The target is the toxin MazF from Lentilactobacillus hilgardii.

Target sequence: MNKDDIGLAFIEFDHHSGGKKRPVLILGETSDYYDAFSITSQFQTKSAQIQTVYFKIRQWQLSGLKKPSWVDTGHHLQIKKSTRIQVIGQLQIDDIARLILFLNSRNKR

Starting binder sequence: SAEEEIKDLKEERKDFSELAAEAMKMLRELHRKGLISDKEFKRLMKYFREDVKEFNENAKKAIKELEKEMKKEKKEKKQ

The predicted pose of the binder on its target:
Amino acid sequence: MNKDDIGLAFIEFDHHSGGKKRPVLILGETSDYYDAFSITSQFQTKSAQIQTVYFKIRQWQLSGLKKPSWVDTGHHLQIKKSTRIQVIGQLQIDDIARLILFLNSRNKR
Amino acid sequence: SAEEEIKDLKEERKDFSELAAEAMKMLRELHRKGLISDKEFKRLMKYFREDVKEFNENAKKAIKELEKEMKKEKKEKKQ
């Protein structure tokens, strides 16, 4: 599991009715967990304020995603390394450069 | 508060545009030095330009929604 990998992480619902695989972007790791952002295809249904923190993945097909997708930079996850993660691809170099720019514009403190 | 969010969005819009201009300047230097191909250069330059346009459009839309909410709240409080 490497930085900029895109994986399907098994995440249980609040009521523990079962789990769903959700796409995530791996940002880094410690000995105990992976840091990640959630990835979603649900952009158009979100408020304009929420849309401002969604980063558009332009080369989503090359990255292993099946639909146009956004990185939700407002939803940071800490995923235990015991969690099953199926790597499906990697964020492409162009999108990595674009994401760094996007994050830097928001992190001016 | 909505006023603080509007201020933050305006600052982020300015910061993003400035960072994008610096990144495109760096990309031109890498291209001039032969460190990236013509194809890679043209593609990423196009992406950065579109990112700036889309970021500005999204921020403007969010600001308009916040301004609308502020006007509605002020009207309701005066009733």

Everything said here about binding comes from computed structures and predicted outcomes, with nothing measured.

The first design, E5R+F16M+L19R+E54Y, scored far below the starting binder, which remained the baseline. On the binder's first helix, E5 had hydrogen-bonded to the target's Q49, F16 had rested against L101, F102 and S105, and L19 against L101, N104 and S105. On the second helix, E54 had formed salt bridges with the target's K56 and R58. The variant could not be placed reliably on MazF. An arginine beside the target's nonpolar L101 may have been costly, but the four effects could not be separated.

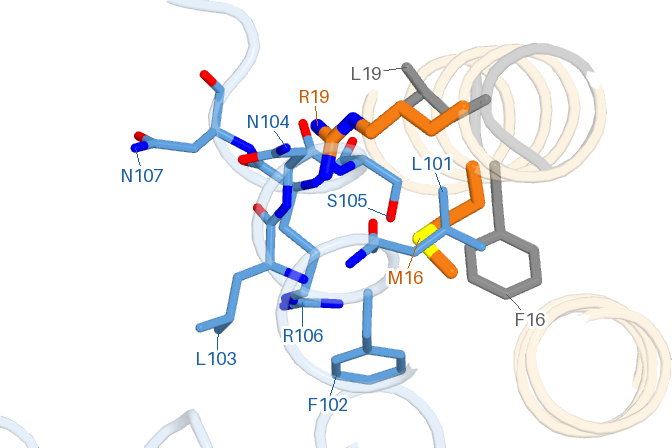
L19R and F16M overlaid on the baseline near the target's L101, F102, N104 and S105, with old side chains in gray, new ones in orange and target residues in blue. Only one of the repeated predictions is pictured each time, with dashes for its possible hydrogen bonds; some don't hold up in repeat predictions, and the text doesn't count them.

E54Y on its own scored about level with the baseline and was not kept. The tyrosine gave up both salt bridges, but it lay against the target's F43 and K56 and made a hydrogen bond to W70. Elsewhere, the binder's K61 lost touch with the target's A48. The new ring contacts seem to have roughly repaid the lost charge pairing, which suggested that the first design's trouble involved its other substitutions.

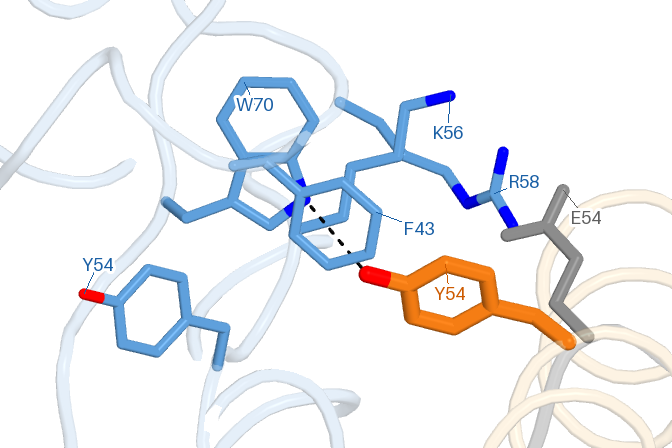
E54Y with the target's F43, K56, R58 and W70.

F55R was expected to hurt badly. F55, on the second helix, had sat against the target's F102, and with arginine there the prediction found no dependable binding arrangement. Two phenylalanines can shield each other from water, and a charged group that needs to stay hydrated was probably a poor replacement.

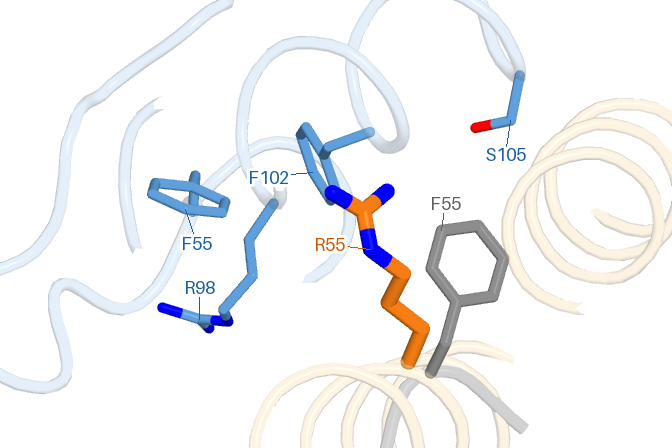
F55R overlaid on the baseline, with the target's R98, F102 and S105.

With L9D, the binder came out far behind in the prediction. L9, on the first helix, had leaned on the target's T52, and the variant's position on MazF became uncertain. Aspartate is shorter than leucine, charged and less favorable in a helix, so it may have both removed a nonpolar contact and unsettled the binder.

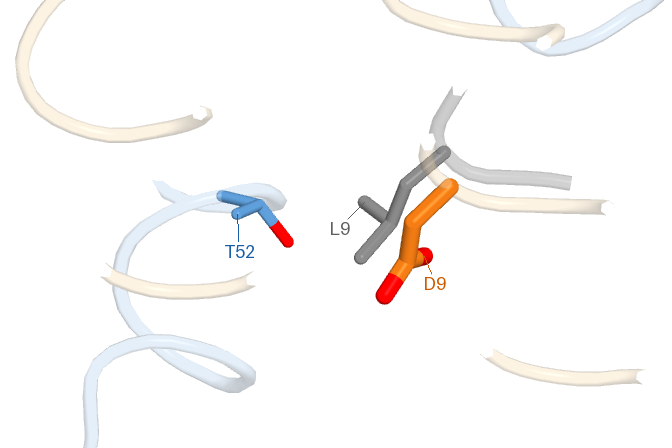
L9D overlaid on the baseline, beside the target's T52.

L44R was expected to be a much weaker binder. L44, on the second helix, had lain against the target's D94 and R98, and no convincing complex emerged without it. Although arginine could in principle pair with D94, it would also bring a positive charge close to R98. A compact nonpolar side chain appears to have suited this spot better.

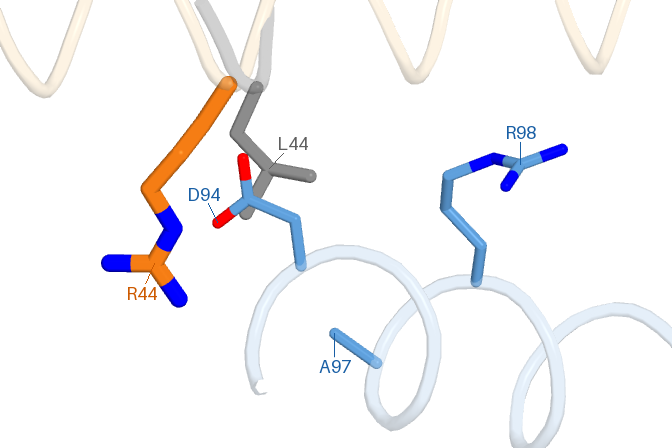
L44R overlaid on the baseline, with the target's D94, A97 and R98.

The combination F16Y+K61F+A62N+L66Y was far inferior by the score. F16 had covered the target's L101, F102 and S105. Toward the end of the binder's second helix, K61 had touched the target's A48, A62 had touched A48 and Q49, and L66 had touched Q49. The variant had no trustworthy placement. Crowding was a possible cause, since the substitutions added bulk, but none could be singled out.

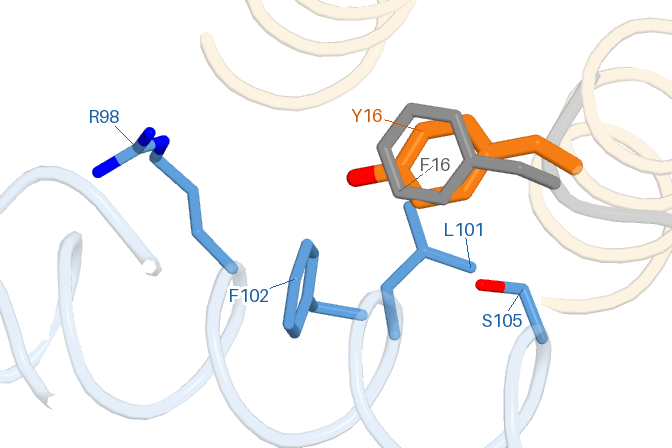
F16Y with the target's R98, L101, F102 and S105.

E40R was expected to help, and it became the new baseline. E40, on the second helix, had made no lasting contact with MazF, whereas R40 formed a salt bridge with the target's D94, already a partner of the binder's R43. The likely benefit was that a negative charge near an acidic residue became a positive one. Unlike L44R, this brought an arginine toward D94 without sacrificing an existing contact.

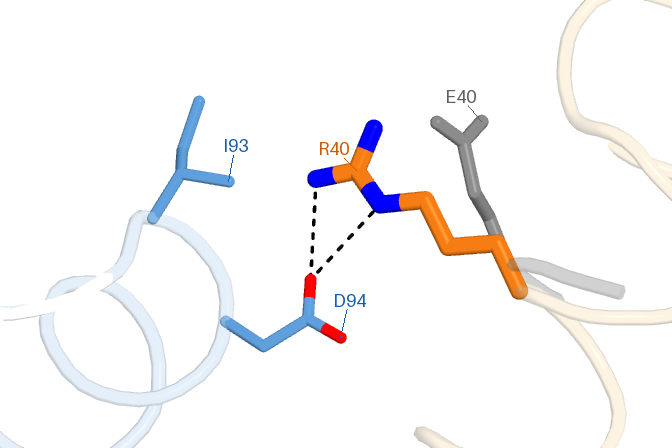
E40R with the target's I93 and D94.

E54N scored well below this baseline, a large drop. The glutamate's salt bridges with the target's K56 and R58 disappeared, and asparagine only grazed R58. The binder's D8 also lost its salt bridge and packing with the target's R109. Tyrosine had offered other contacts in exchange for the charge, while the short, neutral asparagine apparently offered almost nothing.

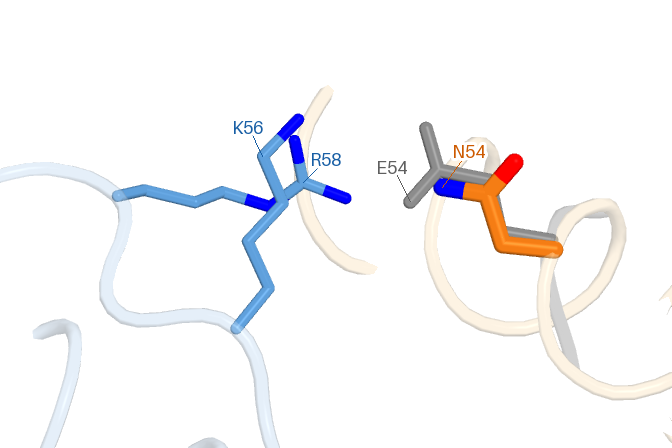
E54N with the target's K56 and R58.

L19I+R40Y+L44Q+E54N came out a long way behind in the prediction. The design altered L19, which had met the target's L101, N104 and S105, and replaced both R40's salt bridge and L44's packing at the target's D94. It also removed E54's pairing with K56 and R58. No reliable complex was modelled. E54N had already been costly alone, so the result said little about the other three substitutions.

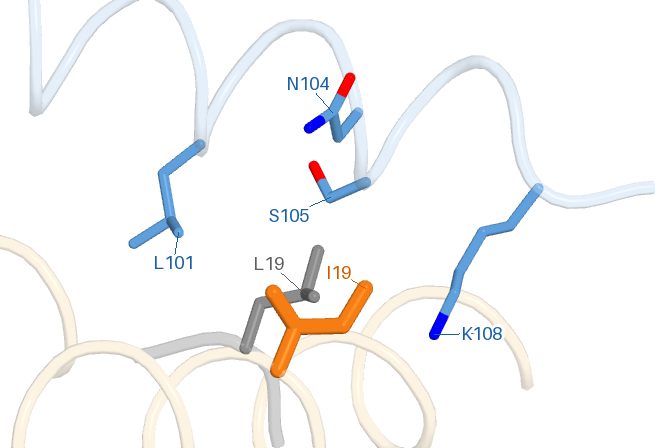
L19I overlaid on the baseline, with the target's L101, N104, S105 and K108.

L9V+A20V+R43F+L44I was expected to hurt severely. In the baseline, L9 had touched the target's T52, A20 had just brushed L101, and R43 and L44 had met D94 through a salt bridge and packing, respectively. The variant's placement was again uncertain. Phenylalanine cannot form that salt bridge, and valine and isoleucine branch close to the backbone, which can make them awkward in a helix. Either feature might have contributed.

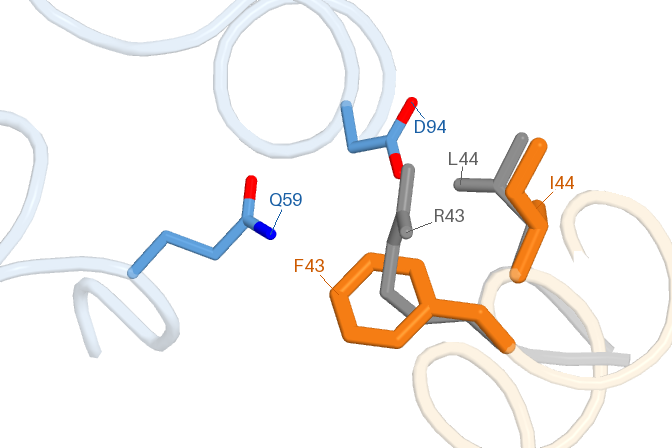
R43F and L44I overlaid on the baseline, with the target's Q59 and D94.

E12Q was superior by the score and joined E40R in the baseline. E12, on the first helix, had formed salt bridges with the target's R106 and R109. Glutamine instead hydrogen-bonded to S105 and nestled against S105 and R106. The binder's F55 also gained contact with the target's T52, while K61 lost a hydrogen bond to Q51. Exposed salt bridges often contribute little because water competes for the charges, so a close-fitting neutral amide may have been worth more here.

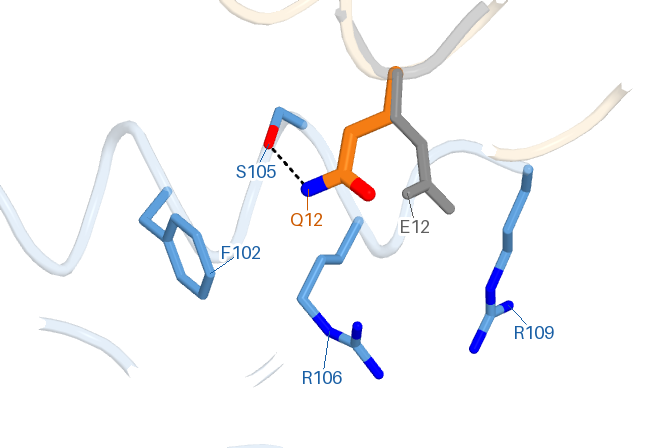
E12Q with the target's F102, S105, R106 and R109.

Y47D scored far below the updated baseline. Y47, on the second helix, had lain against the target's R58 and R98. Aspartate still touched both and added a salt bridge to R58, so the contacts alone did not explain the drop. One possibility was that the broad ring had covered the arginines better than a small carboxylate could.

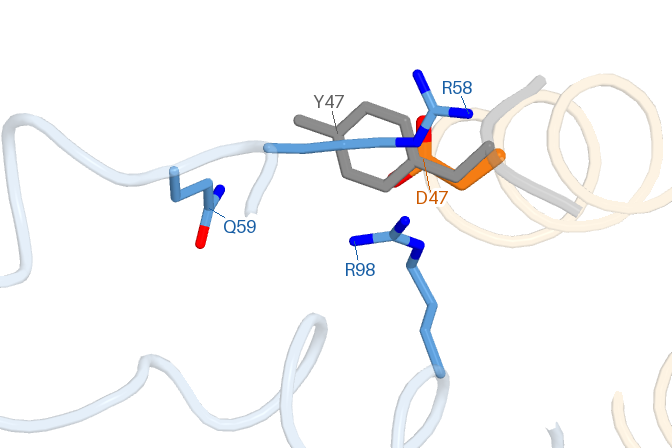
Y47D with the target's R58, Q59 and R98.

D15N+L27V+Y47D+N58I came out ahead in the prediction, and all four substitutions were carried forward. On the first helix, D15 had touched the target's K108, whereas N15 sat against S105 and hydrogen-bonded to its backbone. Position 27 had no persistent target contact before or after. D47 touched the target's R58 and formed a salt bridge with it, but lacked the tyrosine's contact with R98.

On the second helix, the binder's N58 had only skimmed the target's F43, A48, Q51 and T52, while I58 settled against F43, Q51 and T52. The binder's E65 and E69 also gained hydrogen bonds to the target's Q49. Better nonpolar packing at position 58 and the new hydrogen bonds were plausible sources of the gain, though none was isolated. Since Y47D had scored poorly alone, its companions either outweighed its cost or changed how it fitted.

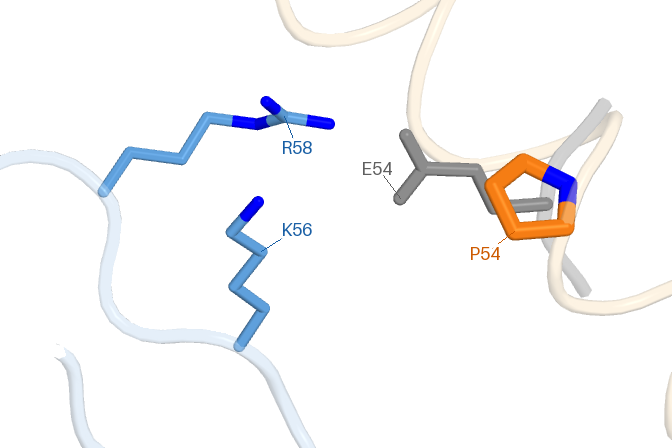
E54P with the target's K56 and R58.



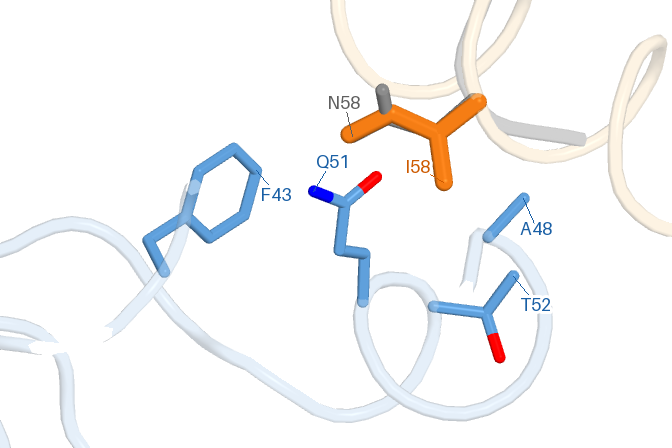
N58I with the target's F43, A48, Q51 and T52.

F16N was expected to make little difference, and the baseline kept its phenylalanine. The ring had covered the target's L101, F102 and S105, while asparagine scarcely reached S105. The binder's E50 also lost a salt bridge with the target's R58, and F55 lost contact with F102. The contacts did not explain why such losses were tolerated, but F16 was evidently dispensable for the score in this background.

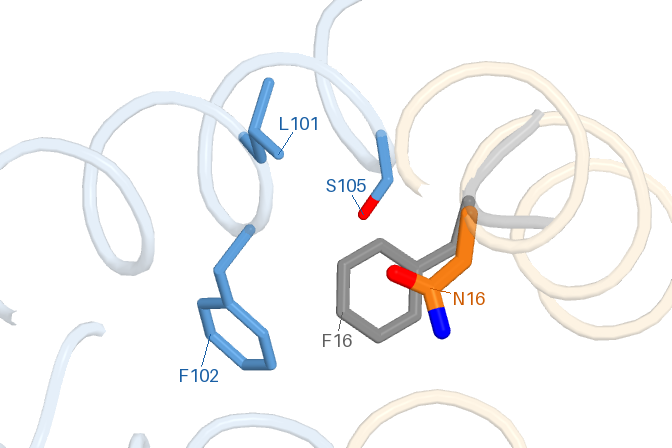
F16N with the target's L101, F102 and S105.

L66H scored roughly even with the baseline and was not adopted. Histidine kept the leucine's contact with the target's Q49 and added a hydrogen bond to it, as did the binder's E5. Meanwhile, the binder's A62 lost contact with Q49, and E65 and E69 lost their hydrogen bonds to it. Q49 seems to have exchanged partners with no net gain.

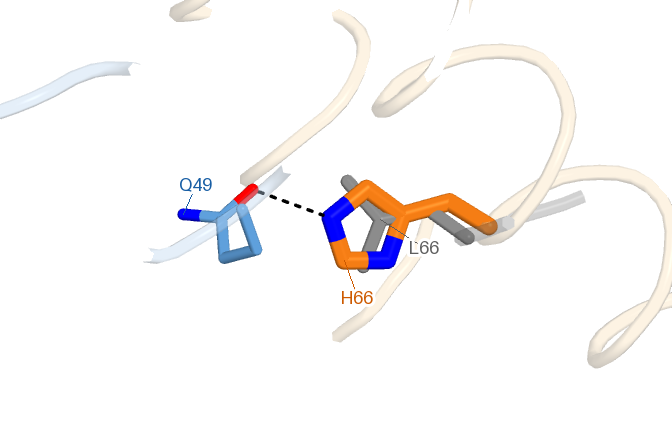
L66H with the target's Q49.

The best design overall carried E12Q+D15N+L27V+E40R+Y47D+N58I. It scored far above the starting binder, and its interface was predicted with confidence. One other substitution, E54P, had been tested on the E12Q+E40R baseline just after Y47D alone, and it scored far below that baseline and was dropped. Proline lost the salt bridges to the target's K56 and R58, made no lasting target contact, and probably distorted the second helix as well.

Final sequence: SAEEEIKDLKEQRKNFSELAAEAMKMVRELHRKGLISDKRFKRLMKDFREDVKEFNEIAKKAIKELEKEMKKEKKEKKQ

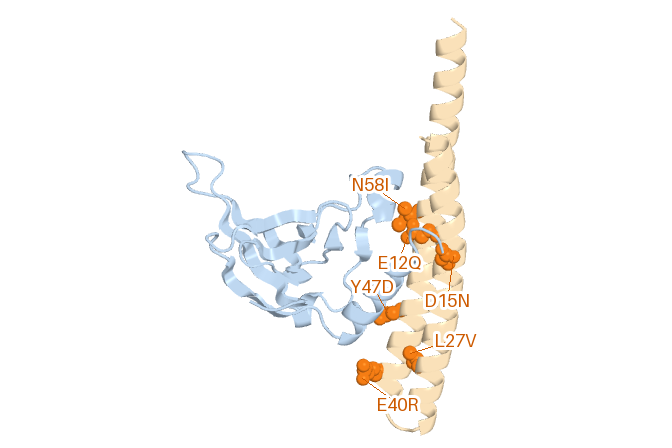
The final complex, with the target in pale blue, the binder in pale orange and the side chains that differ from the start as orange spheres.

The predictions favor a binder that combines nonpolar packing with well-placed charges. Leucine at binder position 9 and phenylalanine at 55 cover the target's T52 and F102, F48 meets R98 and L101, and L44 lies against D94. Charged replacements at 9, 44 and 55 were all strongly disfavored. Isoleucine at 58 fits the patch around the target's F43, Q51 and T52, although it was only tested with other substitutions.

The target's D94 is best met by arginines at binder positions 40 and 43, and its R58 and R98 by acidic residues, including D51 and, for R58, E54. Position 54 can also take a tyrosine that makes contacts of its own, but asparagine and proline are to be avoided, as is aspartate at 47 without accompanying changes. Near the target's S105, the predictions favor a neutral amide at 12, with another at 15 supported only in combination. Positions 16 and 66 appear more forgiving, and an extra salt bridge or hydrogen bond is no guarantee of stronger predicted binding.